Student: The target is a bacterial DUF6970 domain-containing protein: MYRLGILVFFLLLAGCSSGTQSENPKWVDRMIHQFESEPVGNPPQSIWRYEYQGQIVYYVPPQCCDQFSSLYDAGGDVICAPDGGLTGSGDGRCKDFISQRTAETLIWEDPGTR

The starting minibinder is: GELEELEKYKDDPDIANIISYAGQKNYGRKYRRKFLKNIREGDSSEQLKKAIRILEKAKSKRHKKMEKALKRILANQ

The predicted pose of the binder on its target:
Amino acid sequence: MYRLGILVFFLLLAGCSSGTQSENPKWVDRMIHQFESEPVGNPPQSIWRYEYQGQIVYYVPPQCCDQFSSLYDAGGDVICAPDGGLTGSGDGRCKDFISQRTAETLIWEDPGTR
Amino acid sequence: GELEELEKYKDDPDIANIISYAGQKNYGRKYRRKFLKNIREGDSSEQLKKAIRILEKAKSKRHKKMEKALKRILANQ
């Protein structure tokens, strides 16, 4: 009899908690927005989250051609380039990233249609 | 093109890293500062001179900015 009204209120409250559903740091959301405002990359841009050496990190794959990849700490500072560059082997500062990374999560991928 | 002329140094990891960093399209001031600090700490004057000579042939503004930065590091040796 009144259960429909309660469900409507709970649904509205769930909508109001959308801030708790934002799992990305604000700098990651800004980076997504920046990528969306640029021409589609080659390859299309993507952002991945991993655990690495007990820390949450964010990885952006390299662009064509001879561009470094970027590995960011949780605060948005670049740690290293795991791969890419002129040799494809990155900057040599985190050679173990590919073999040691865990908890791979796709954060965002450019759909490539614009 | 410009990167094609620079690729002949890909077998020298320190030179390849300098060229790769100079070619980065989306680097910030923190990234550039950290990179230049690492060159200063690990450089030899001969590797810096060689990287400068290579970058002098490059025409891009990013490579020219890196050339100037490396010349400052060398001058402070």

Where do they meet?

Tutor: On target loops bearing hydrophobic F68, V78, I79 and L86, acidic D66, D77 and D91, and basic R93. The binder mainly uses helices 2 and 3 and the loop between them. Every structure and outcome here is computed, not measured.

Student: Do the binder edits K10M, K25L and K30H make it less effective?

Tutor: Yes, it is predicted to be less effective. K10 packed against target L86, K25 against target Q67, and K30 formed a salt bridge with target D77. Mostly neutral histidine may lose that attraction, but the mutant has no reliable placement to inspect.

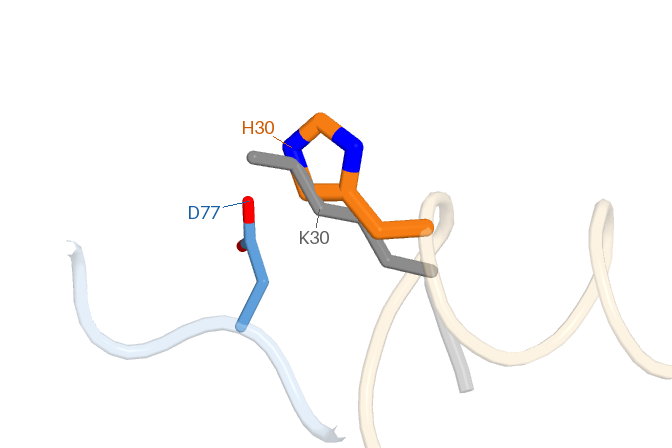
K30H near D77, overlaid on the earlier pose, with the old side chain gray, the new orange and target residues blue. Here and below, any dashes link polar atoms that lie close in one sampled model; the description keeps to bonds found in a majority of the models.

Student: Would R29K with N38Y be worse or better?

Tutor: Worse, by prediction. In helix 3, R29 had no stable contact and N38 rested on target R93. The mutant's position is uncertain, leaving the drop unexplained.

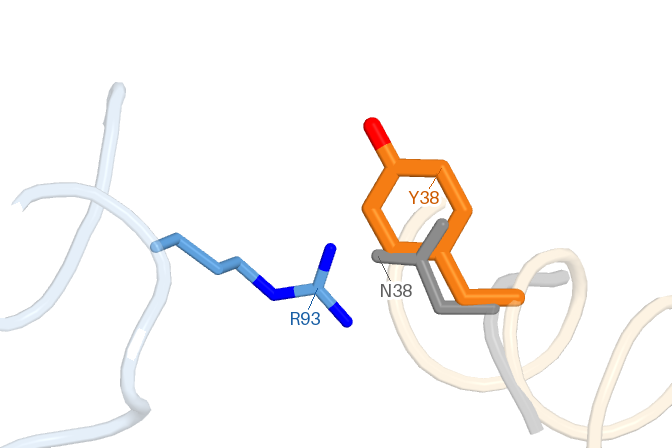
N38Y near target R93, overlaid on the earlier pose.

Student: Describe how N17L with K34V compares with the best design so far.

Tutor: Modelled binding is weaker, with no dependable pose. N17 in helix 2 hydrogen-bonded to the backbone of target D91, which leucine's side chain cannot do. K34 only grazed target V78 and I79.

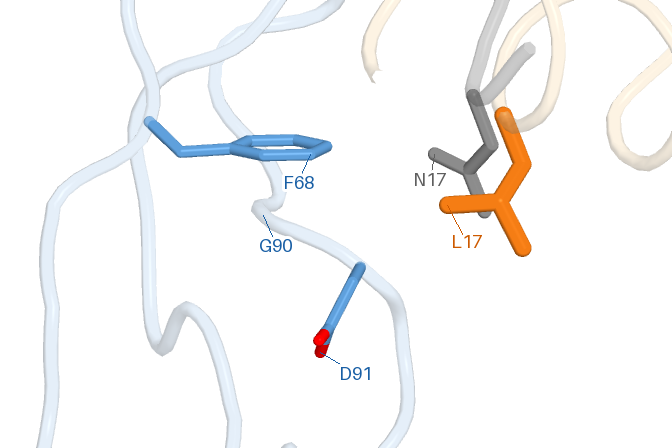
N17L with target F68, G90 and D91.

Student: Do A16R and K25R weaken binding?

Tutor: Yes, greatly, in the prediction. A16 brushed target L86 and T87, and K25's backbone bonded to target Q67. Arginine might crowd either spot, though no trustworthy structure shows it.

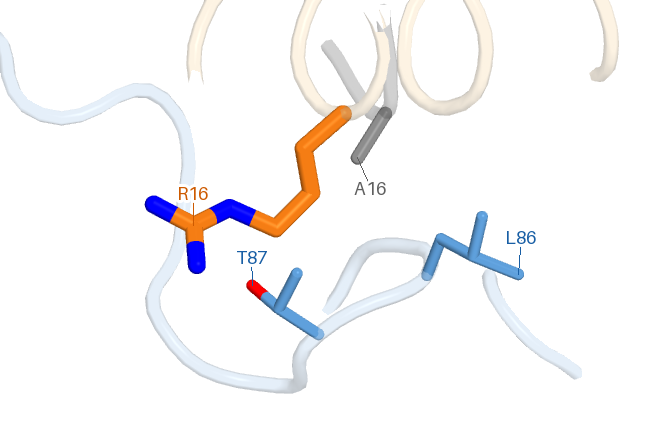
A16R near target L86 and T87, overlaid on the earlier pose.

Student: Would S20A with N38Q hurt or help?

Tutor: It is predicted to hurt badly, leaving the pose unresolved. S20 packed on target F68 and bonded to target L86's backbone, so losing its hydroxyl may matter. N38Q also alters the contact with target R93.

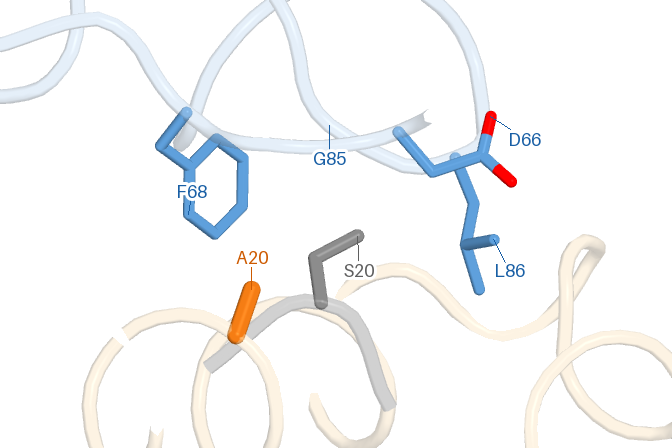
S20A with target D66, F68, G85 and L86.

Student: How does the E7Y, Y31I and K34V mutant compare?

Tutor: Expected binding is far weaker, and its placement unclear. E7Y removes a like charge near target D66, but Y31I and K34V shorten side chains facing target V78, possibly outweighing any relief.

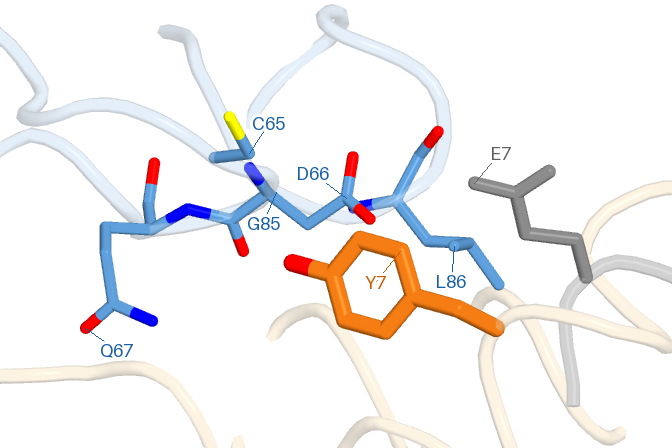
E7Y near target D66 and L86, overlaid on the earlier pose.

Student: Do G23V and Q24S make it less effective?

Tutor: Yes, by computation, and it docks unreliably. G23, ending helix 2, bonded through its backbone to target Q67, while Q24 lay against target F68. Valine could strain the turn, and serine has less reach.

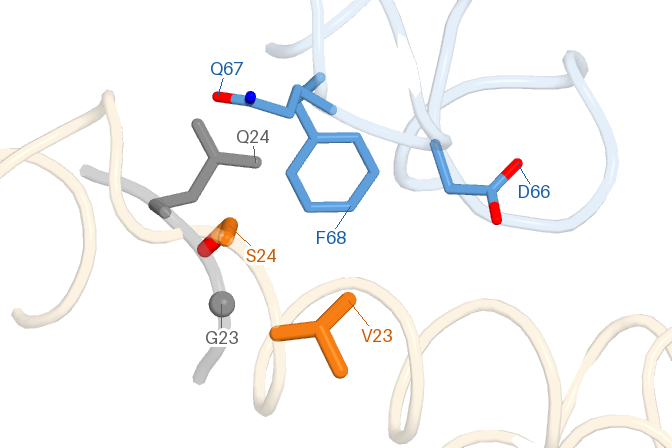
G23V and Q24S with target D66, Q67 and F68.

Student: Would Q24S with H63Q be worse or better?

Tutor: Much worse, in the prediction, again without a settled pose. H63 in helix 5 had no lasting contact. Both Q24S mutants decline, suggesting that glutamine's packing on target F68 matters, though neither isolates it.

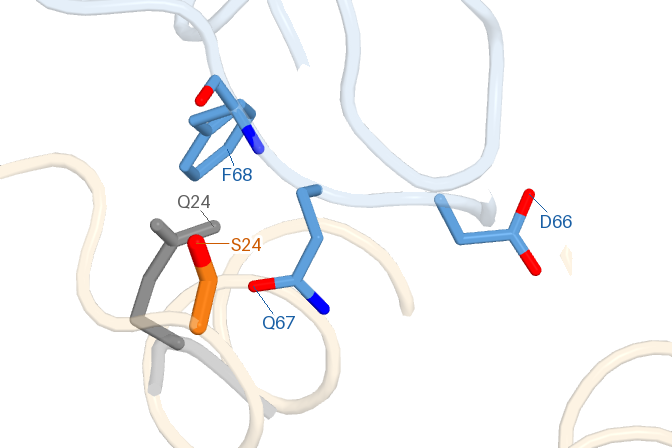
Q24S near target F68, overlaid on the earlier pose.

Student: Describe the L3I and S20K mutant.

Tutor: Its predicted binding is far weaker. L3 only skimmed target C65 and D66. Lysine may be too long for S20's place beside target F68 and L86, but the pose is too doubtful to tell.

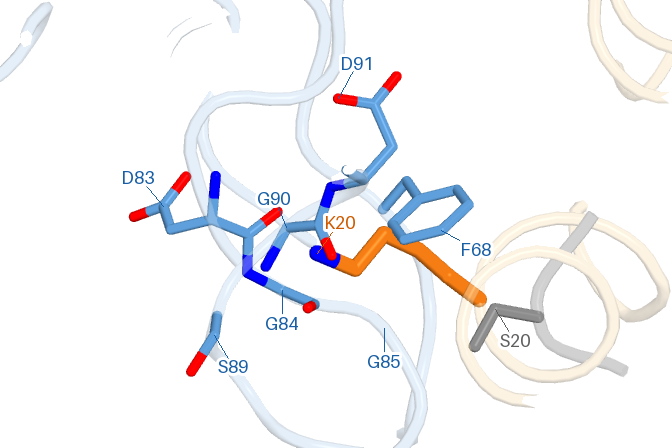
S20K near target F68, G85 and D91, overlaid on the earlier pose.

Student: Do L3M, G23S and K25R weaken binding?

Tutor: Yes, modelled binding drops and the placement is ambiguous. G23 and K25 both bonded to target Q67 through their backbones, so these edits might disturb the turn's shape. The starting design remains the best design so far.

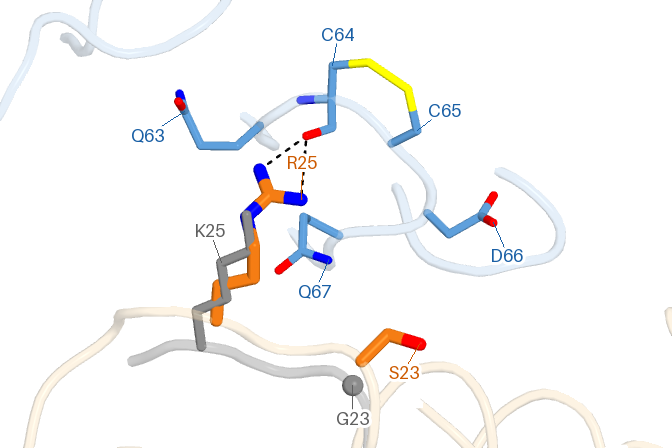
G23S and K25R with target C65, D66 and Q67.

Student: Would S20D with Y21F hurt or help?

Tutor: It is predicted to help greatly, and both edits carry forward. D20 keeps serine's contacts and adds packing on target G85. F21 stays on target F68 but gives up tyrosine's packing and hydrogen bond with target D91.

The pose shifts: binder Q24 bonds to target D66's backbone, Y31 reaches target C80, and E7's like-charge approach to target D66 disappears. Binder K10's contact and N17's backbone bond are lost. The reseating may explain the gain, but neither edit earns sole credit.

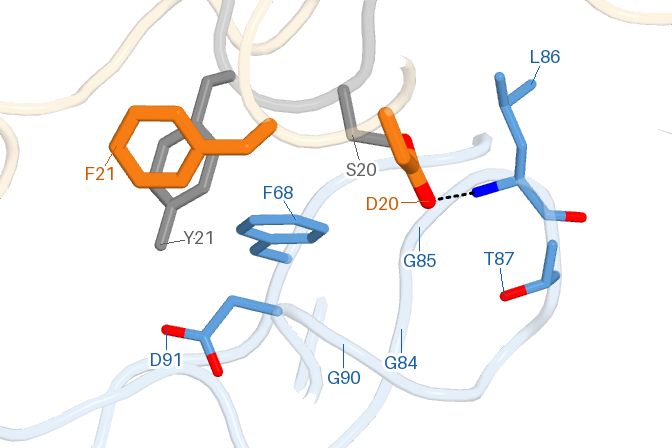
S20D and Y21F with target F68, G85, L86 and D91.

Student: How does D14Y with N17V compare with that design?

Tutor: Predicted binding is far weaker. Position 14 loses its faint contact with target K95, while V17 still packs on target D91. Binder F35 leaves target D91 and R93, and D43 loses its salt bridge to that arginine. These losses probably outweigh binder Y27's new bond to target S69's backbone.

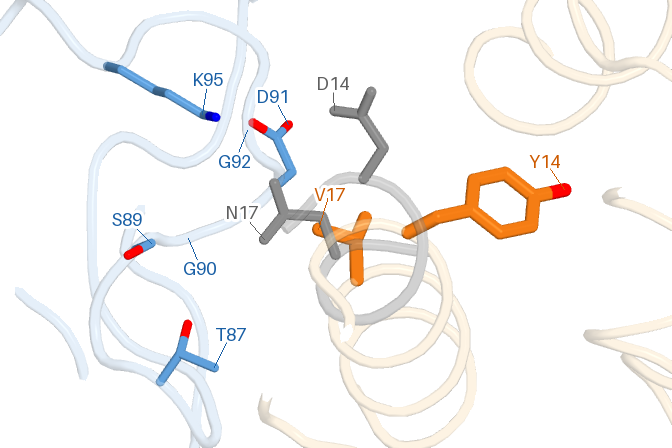
D14Y and N17V with target D91 and K95.

Student: Do I15V, G28S and N38Y make it less effective?

Tutor: No, it is predicted to be more effective, and all three are kept. Positions 15 and 28 make no stable contact before or after. Y38 retains the packing on target R93 and reaches target I79's backbone with a hydrogen bond, a plausible source of the gain. N38Y fared worse earlier alongside R29K, so context seems to matter.

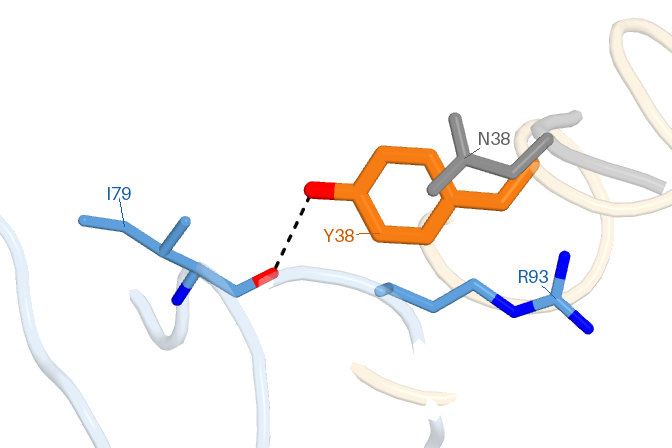
N38Y with target I79 and R93.

Student: Would F21L with F35N be worse or better?

Tutor: Far worse, by prediction, with no credible pose. F21 packed on target F68, and F35 on target D91 and R93. Removing both rings probably strips away too much packing surface.

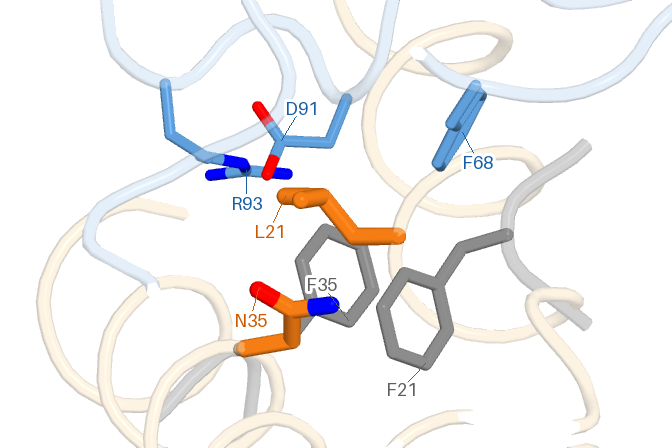
F21L and F35N near target F68, D91 and R93, overlaid on the earlier pose.

Student: Describe the L6M and D43S mutant.

Tutor: Computed binding is weaker. M6 in helix 1 packs on target L86 as leucine did, but neutral S43 loses the loop's salt bridge to target R93, a likely cost. Binder Y31 also loses target C80 and A81, and L3 loses target L86, although K34 gains a bond to target V78's backbone.

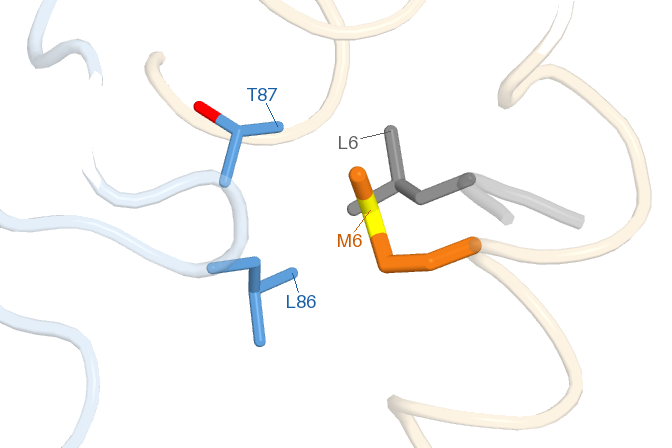
L6M with target L86 and T87.

Student: Do F35Y and L48I weaken binding?

Tutor: No, predicted binding strengthens, and both carry forward. Y35 preserves the packing on target D91 and R93 and adds a hydrogen bond to that aspartate's backbone, presumably through its hydroxyl. Binder N17 gains a bond to target S89. Position 48 in helix 4 has no stable contact either way.

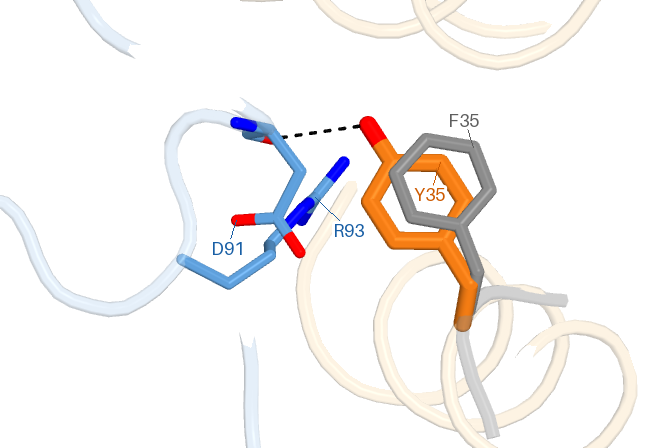
F35Y with target D91 and R93.

Student: Would L6I, N17D and D20G hurt or help?

Tutor: They are predicted to hurt badly. D17 loses asparagine's bonds to target S89 and G90 and puts negative charge beside target D91. G20 loses the bond to target L86's backbone and nearly all its packing. Both changes look costly, whereas position 6 has no stable contact before or after.

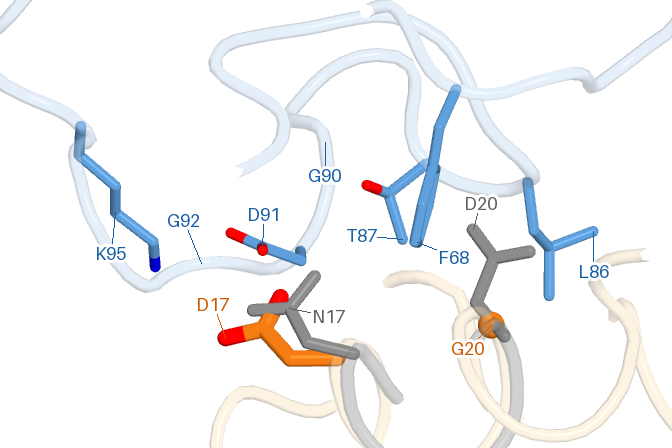
N17D and D20G with target F68, L86, G90 and D91.

Student: Which design is best overall?

Tutor: The one carrying I15V, S20D, Y21F, G28S, F35Y, N38Y and L48I. It is predicted to bind far better than the start, with a confidently modelled interface: GELEELEKYKDDPDVANIIDFAGQKNYSRKYRRKYLKYIREGDSSEQIKKAIRILEKAKSKRHKKMEKALKRILANQ

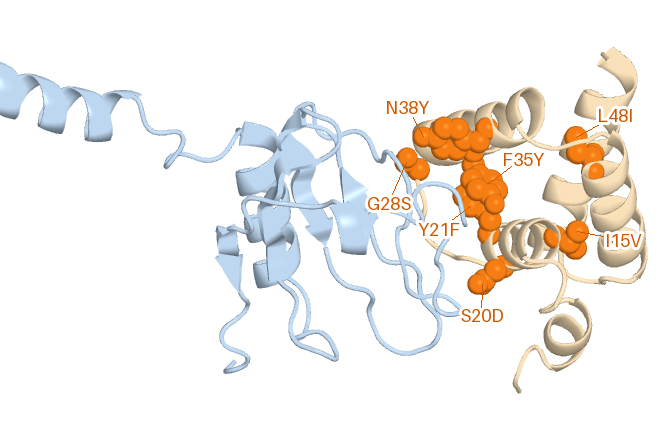
The final complex, with the target pale blue, the binder pale orange and changed side chains as orange spheres.

Student: What does this target want from a binder?

Tutor: The predictions favor packing on its loops combined with hydrogen bonds to their backbone. On the binder, that means a neutral amide at 17 for target S89 and G90, aspartate at 20 against target G85 and L86, and phenylalanine at 21 with glutamine at 24 around target F68.

Along helix 3, they favor tyrosines at 31, 35 and 38, which pack and hydrogen-bond across target V78 to C80 and D91 to R93, with K34 lying on target V78 and I79. Binder K30 and D43 supply opposite charges for target D77 and R93.

Since edits came in groups, individual preferences remain inferences. The predictions argue against shrinking the aromatic residues or Q24, disturbing the turn at 23 to 25, removing either salt bridge, placing hydrophobic or acidic side chains at 17, and using glycine, alanine or lysine at 20.